# Reading changes at a nanobody interface

The target is S-adenosylmethionine tRNA ribosyltransferase from Burkholderiales, or possibly one domain of it. The site is made mostly of helices and their neighbouring loops.

Target sequence: MTPGRKPGAQPVADSTIEECLFGLLAQRCEGATVCPSDVARALVADADRWRALMPQVRQVAQRLAQDKRLRVTRKGVPVDATSRGGPIRLGRPDKS

Starting nanobody: QVQLVESGGALVQPGGSLRLSCAASGFTIHYVVMRWYRQAPGKEREWVAGIGSIVGRTSYEDSVKGRFTISRDDARNTVYLQMNSLKPEDTAVYYCAADVLGRGRNPRLPTYWGQGTQVTVSS

Predicted complex (target, then binder):
Amino acid sequence: MTPGRKPGAQPVADSTIEECLFGLLAQRCEGATVCPSDVARALVADADRWRALMPQVRQVAQRLAQDKRLRVTRKGVPVDATSRGGPIRLGRPDKS
Amino acid sequence: QVQLVESGGALVQPGGSLRLSCAASGFTIHYVVMRWYRQAPGKEREWVAGIGSIVGRTSYEDSVKGRFTISRDDARNTVYLQMNSLKPEDTAVYYCAADVLGRGRNPRLPTYWGQGTQVTVSS
Repeated sequence: MTPGRKPGAQPVADSTIEECLFGLLAQRCEGATVCPSDVARALVADADRWRALMPQVRQVAQRLAQDKRLRVTRKGVPVDATSRGGPIRLGRPDKS
Repeated sequence: QVQLVESGGALVQPGGSLRLSCAASGFTIHYVVMRWYRQAPGKEREWVAGIGSIVGRTSYEDSVKGRFTISRDDARNTVYLQMNSLKPEDTAVYYCAADVLGRGRNPRLPTYWGQGTQVTVSS
């Protein structure tokens, strides 16, 4: 049983995930990427609990990609952020 | 260069309070997961508390919940650990650690550690 409270600010809002993701990208040079686990680990300092956030991070990333605000790739190829098939990278949208 | 400097360790009586500081240089703590660890004599280093990047969500090891509070001051680039209701079992060297995620293109950059500060809780 988790000791934290269920309602209110305890869950991680999608907007908080978005803020963290773009904050991480803003620290990096143009063209750099992060992975979904970088975002989850940044938001959840408990080393044992950040993985539970991974599905939500991927869904937020997919929504941002559909809105053209994020580029999601696997081995350099655009993919659905929620698809199976190995690690993905989250980056700034292409300018061209 | 990354540097973490802990301070504030002291000898205190049981039930007392103490605030530890971890001053960081070479990076901006707002974007980094910061953690406190402790190591008692003859024991392995254990995680105590952490504060996430950006939003600053906090988490605590069960034995310190309700007694310890991690916080950060972005303007001073410093992380704090407020320790209340101290017990002899809290006696340890306390270490600040930074997990500098996403710095450059090398996600395997090691966690950076401070030198440690001694906290002793004794009559």

Residues are numbered sequentially along each chain, without an antibody numbering scheme. All structures and binding changes here come from computer prediction, with nothing measured at the bench.

At the start, the binder's CDR1 loop meets target Q27, A42 and A45, CDR2 reaches a patch including target C20, A42 and L43, and CDR3 meets target R28 and R41. Each mutant is built on and compared with the best design so far, called the parent.

## S59I

Q: Is S59I, in CDR2, harmful or helpful?

A: Harmful, the prediction suggests. Binder S59 hydrogen-bonds to the backbone of target D46, whereas the mutant has no reliable placement on the target. Isoleucine lacks the hydroxyl for that bond, which may explain the loss.

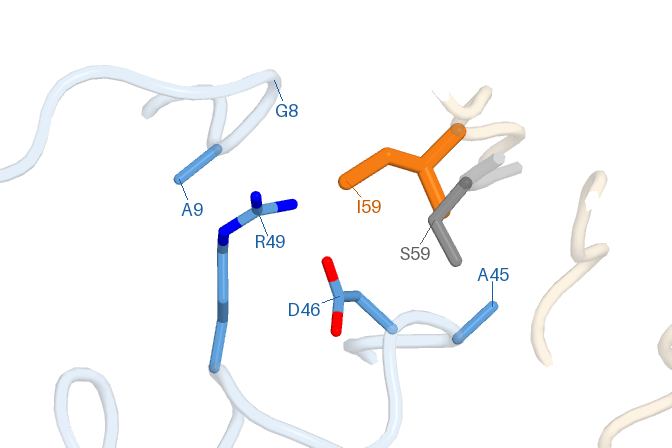
S59I near target A45, D46 and R49, with the old side chain gray, the new one orange and target residues blue. These views use one predicted model apiece and draw its polar contacts as dashes; the text counts only contacts that most of the models share.

## D99P

Q: Should I prioritize D99P, in CDR3, when choosing which binders to make?

A: Yes; predicted binding rises, and this mutant becomes the parent. Neither residue makes a steady target contact, but the binder shifts. Its R35 gains a hydrogen bond to the target V44 backbone and contact with A47. Binder I54 trades target G23 for T16, while binder V55 and V33 lose target T16 and A45, respectively. Proline may act indirectly, by stiffening CDR3 or removing a charge.

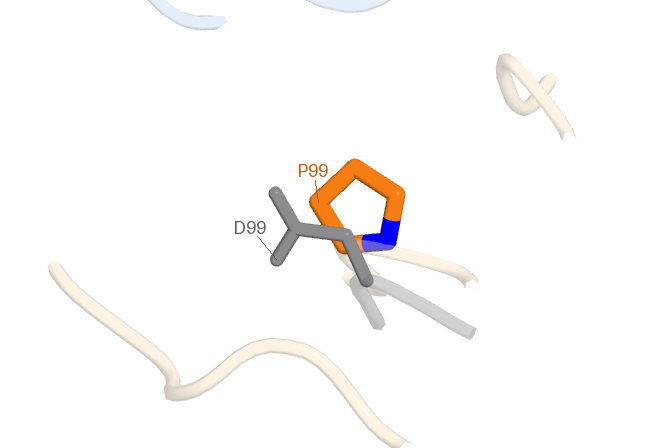
D99P, with no target residue near enough to draw.

## R108Y

Q: Would you keep the CDR3 mutant R108Y or drop it?

A: Drop it; modelled binding suffers badly. Binder R108 lies near target R41, so removing a positive charge might seem useful, yet the mutant cannot be placed with confidence. The contacts do not explain this.

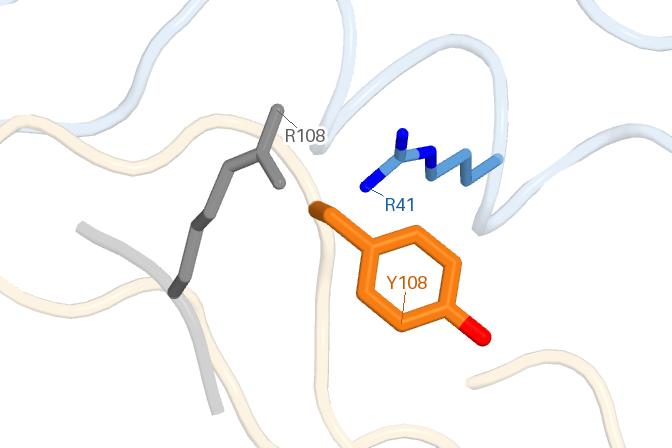
R108Y laid onto the parent's pose, beside target R41.

## G50S

Q: Will G50S, in CDR2, let the binder engage the target more strongly?

A: No, much less strongly, by prediction. Binder G50 just grazes target A45, and with serine no convincing complex emerges. There may be no room for a side chain here.

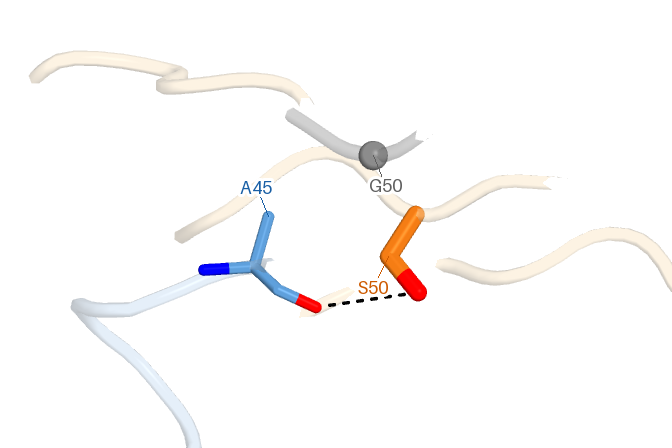
G50S beside target A45.

## Y31N

Q: How does Y31N, in CDR1, alter the way the binder recognises the target?

A: Predicted recognition worsens. The tyrosine rests against target G23 and Q27, while asparagine only brushes these, L24 and A42. A broad ring probably covers the helix surface at a glycine better than a short amide can.

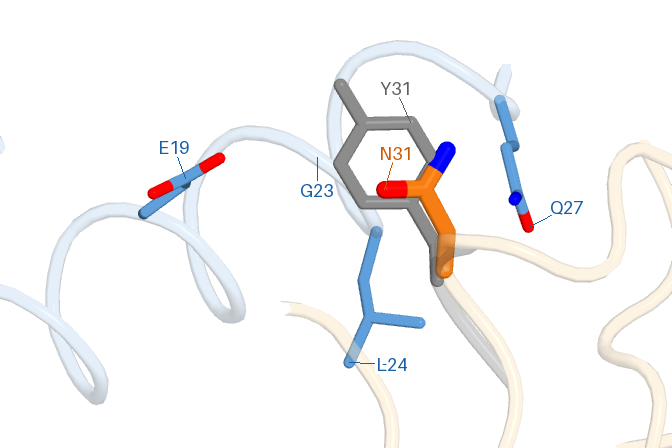
Y31N with target E19, G23, L24 and Q27.

## S53N

Q: Does S53N, in CDR2, help or harm?

A: It harms predicted binding greatly. Binder S53 sits against target A42 and hydrogen-bonds to its backbone through both main chain and hydroxyl. The mutant has no dependable pose, suggesting that asparagine is too large for so close an approach.

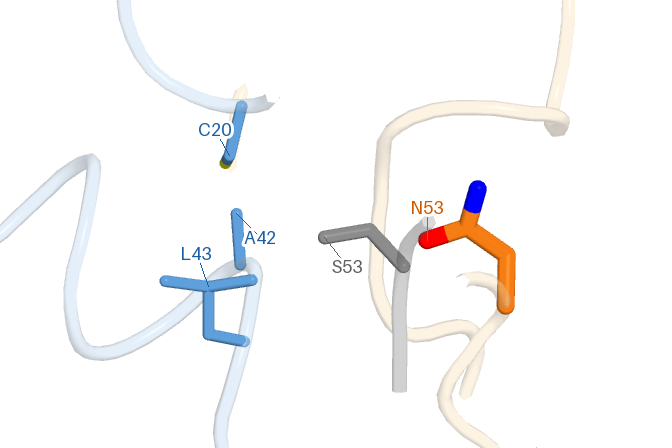
S53N with target C20, A42 and L43.

## S53L

Q: Does S53L deserve priority among binders to make?

A: No; expected binding falls steeply. The serine's close fit to target A42 gives way to an uncertain placement. Polar asparagine and nonpolar leucine fare alike, which points to size as the problem.

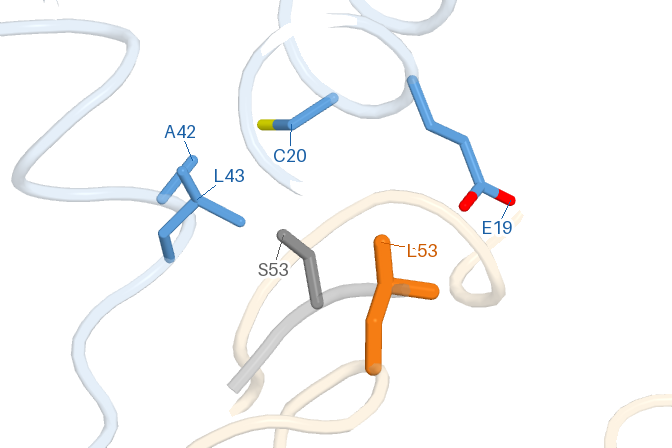
S53L with target E19, C20, A42 and L43.

## R35K

Q: Would you keep or drop R35K, in CDR1?

A: Drop it; computed binding suffers. Binder R35 hydrogen-bonds to the backbones of target V44 and A45 and lies against A47. Lysine only skims A45, and binder L101 loses target D38, although binder V33 regains target A45. Charge alone apparently cannot replace arginine's forked set of hydrogen-bond donors.

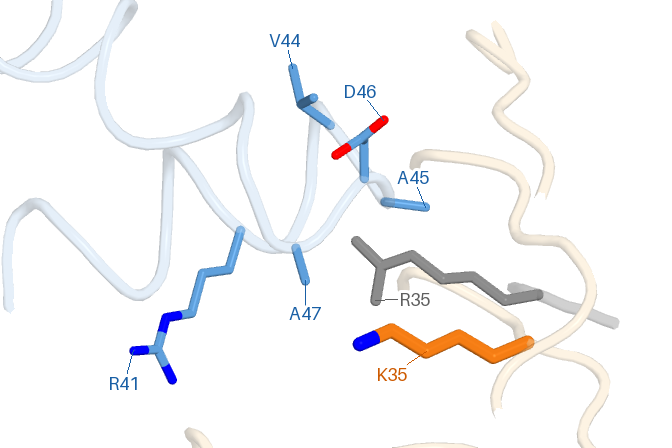
R35K with target R41 and V44 through A47.

## R35M

Q: Will R35M give the binder a stronger hold on the target?

A: No, a far weaker one is predicted, with no trustworthy pose. Methionine is long, but its side chain cannot donate arginine's hydrogen bonds to target V44 and A45. Together with the lysine result, this suggests those bonds anchor the binder.

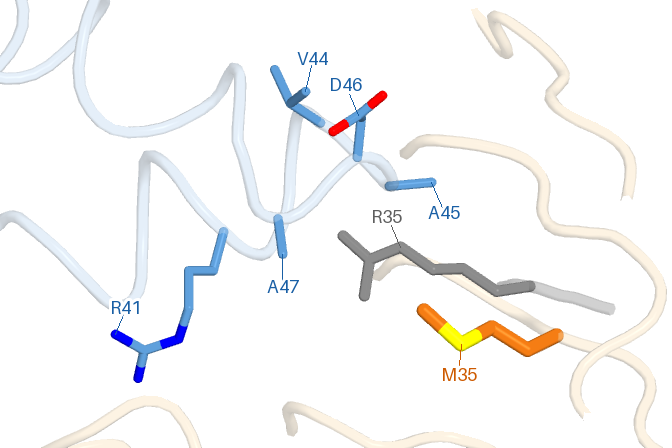
R35M with target R41 and V44 through A47.

## G52K

Q: What does G52K, in CDR2, do to recognition of the target?

A: Modelled recognition worsens sharply. Binder G52 lightly touches target A42, L43 and A45, and the mutant finds no settled position. A long lysine probably crowds this close approach.

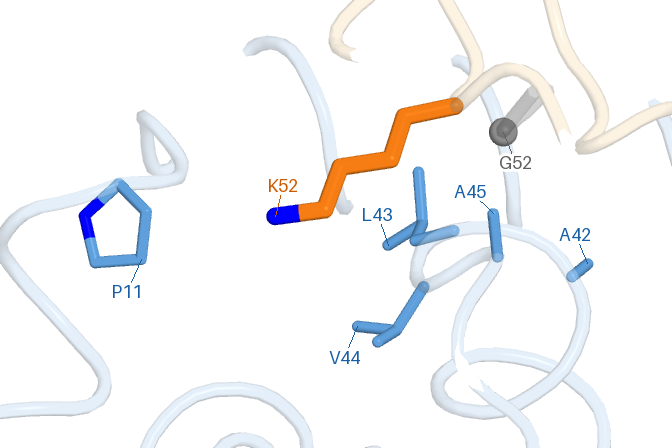
G52K with target P11 and A42 through A45.

## I51P

Q: Is I51P, in CDR2, harmful or helpful?

A: Very harmful, according to the prediction. Binder I51 makes only glancing contact with target A45, yet the mutant's placement is unreliable. Proline removes a backbone hydrogen-bond donor and may distort the strand leading into the loop.

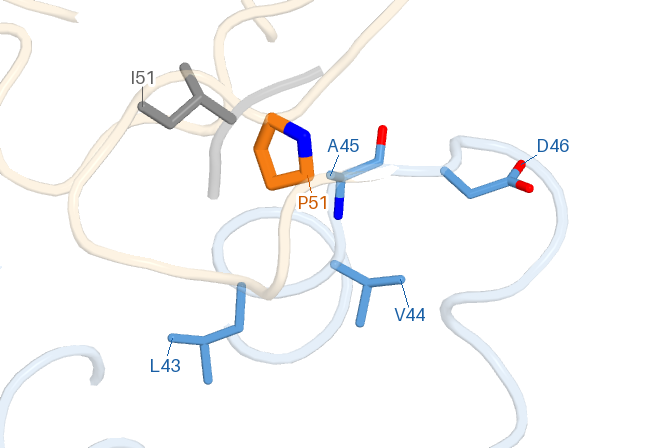
I51P laid onto the parent's pose, with target L43 through D46.

## S53A

Q: Should I prioritize S53A when choosing what to make?

A: Yes; predicted binding rises greatly, making D99P/S53A the parent. Alanine gives up the hydroxyl's bond but keeps the main-chain bond and packing with target A42. Binder R103 also gains a backbone-to-backbone hydrogen bond with target C29. Given the asparagine and leucine results, smallness seems to matter more here than polarity.

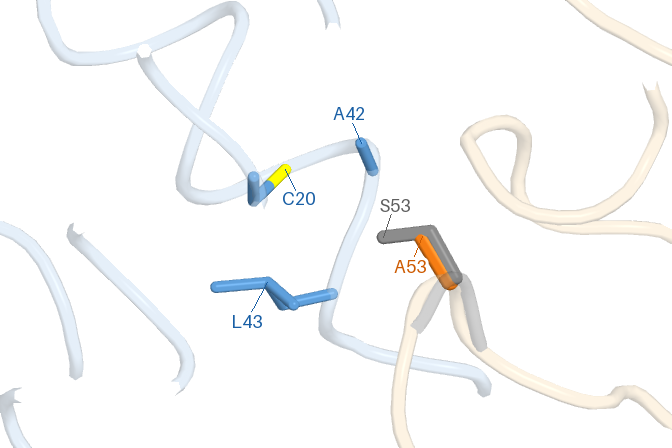
S53A with target C20, A42 and L43.

## L101R

Q: Is L101R, in CDR3, one to keep or to drop?

A: Drop it; expected binding declines. Leucine nestles against target L24 and D38. Arginine forms a salt bridge with D38 but brings its charge near target R28. Binder L109 gains target R41, but binder Y31 loses target Q27, and binder G102 and R103 lose their bonds to target R28 and C29. These losses seem to outweigh the salt bridge.

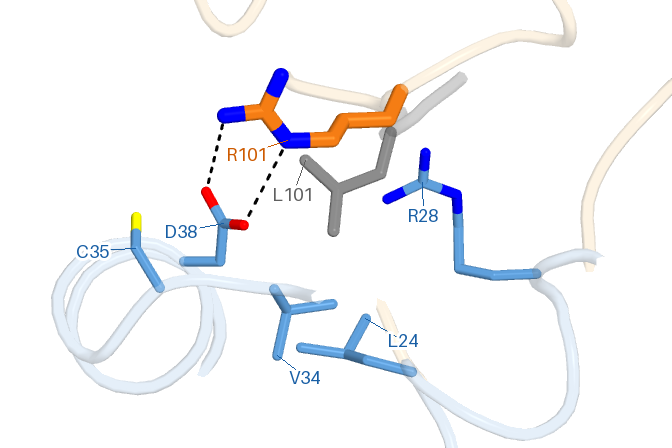
L101R with target L24, R28, V34, C35 and D38.

## G104P

Q: Will G104P, in CDR3, let the binder engage more strongly?

A: No, far less strongly in the model. The backbone of binder G104 hydrogen-bonds to target R28, while proline makes no lasting contact. Binder R103 also loses its bond to target C29, though binder T28 gains one to target Q27. The loop may need a bend that glycine allows and proline prevents.

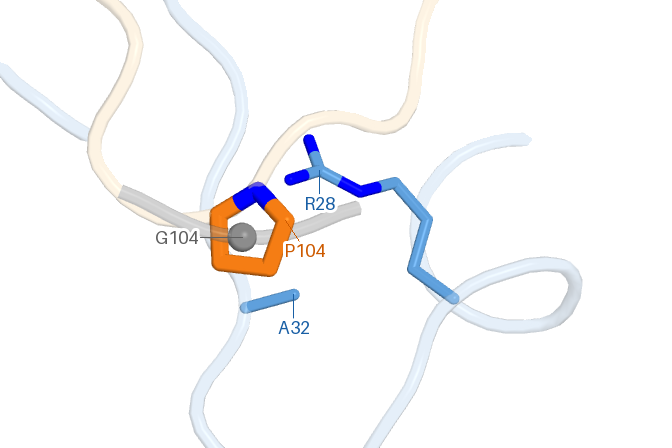
G104P with target R28 and A32, the parent laid onto the mutant's pose.

## V32T

Q: How does V32T, in CDR1, alter recognition?

A: Predicted recognition improves, and V32T/S53A/D99P becomes the parent. Valine and threonine both merely brush target A42, so the contacts leave the gain unexplained. Threonine keeps the branched shape and adds a hydroxyl, which might help support the loop.

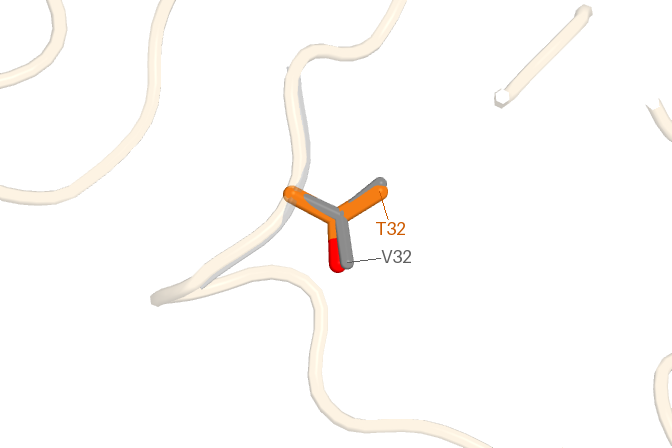
V32T, with no target residue near enough to draw.

## R103D

Q: Is R103D, in CDR3, harmful or helpful?

A: Strongly harmful to computed binding. The backbone pairing of binder R103 with target C29 is replaced by a bond from the aspartate's backbone to target R28, and binder T28 gains a bond to target Q27. Reversing the charge may reposition the loop, so a side chain can matter even where the backbone makes the contact.

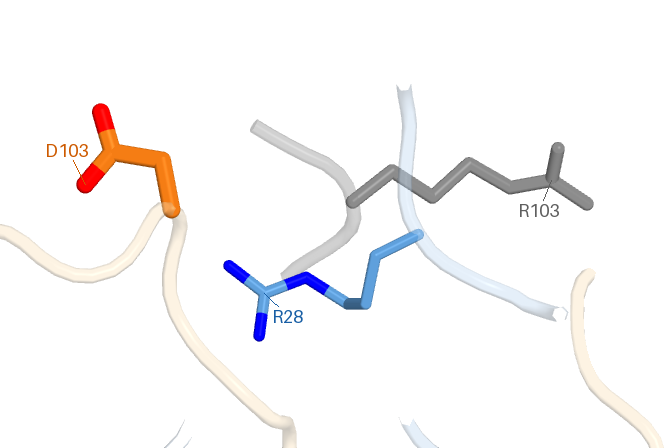
R103D with target R28, the parent laid onto the mutant's pose.

## L101W

Q: Should L101W be a priority to make?

A: No; predicted binding falls sharply. In this parent, leucine lies against target R28 and D38, and tryptophan trades D38 for V34. Binder S59 gains target A45 and D46, and binder L109 gains target D38. However, as with L101R, binder Y31 loses target Q27 and binder G102 loses its bond to target R28. Both larger side chains probably disturb the loop's seating.

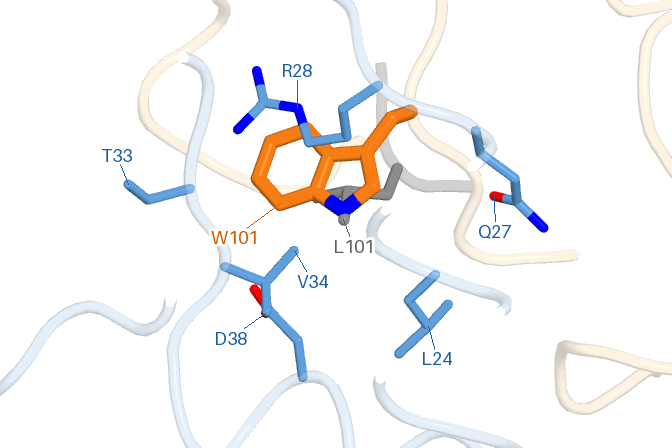
L101W with target L24, Q27, R28, T33, V34 and D38.

## What this target wants from a binder

The best design overall is V32T/S53A/D99P, which has a confidently modelled interface and is predicted to bind far better than the starting nanobody.

Final sequence: QVQLVESGGALVQPGGSLRLSCAASGFTIHYTVMRWYRQAPGKEREWVAGIGAIVGRTSYEDSVKGRFTISRDDARNTVYLQMNSLKPEDTAVYYCAAPVLGRGRNPRLPTYWGQGTQVTVSS

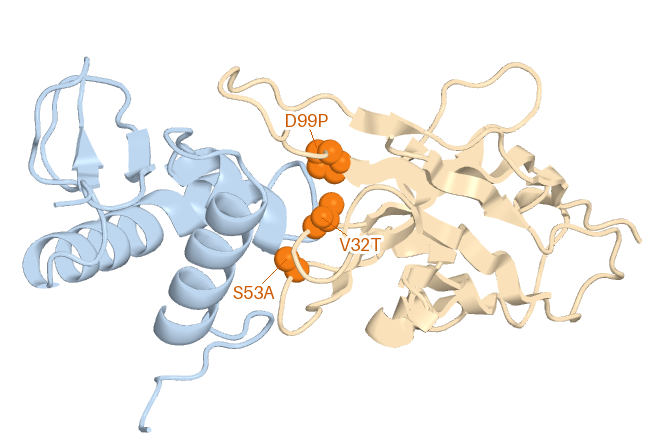
The whole final complex, with the target pale blue, the binder pale orange and the V32T/S53A/D99P side chains as orange spheres.

The predictions favor a binder that fits closely against target A42 through A47 and hydrogen-bonds to the backbone there. On the binder, that means arginine at 35, a small alanine at 53, and glycine at 50 and 52. Along the target helix from T16 to Q27, they favor the ring of binder Y31, with further packing from the untested I54.

In CDR3, they favor a medium-sized nonpolar leucine at 101, arginine at 103 and glycine at 104, in a loop whose backbone bonds to target R28 and C29. Binder P99 and T32 appear to help indirectly, and I51, S59 and R108 are worth retaining.

The predictions argue against adding bulk at binder positions 50, 52, 53 or 101, placing proline at 51 or 104, reversing the charge at 103, or treating lysine as a substitute for arginine at 35.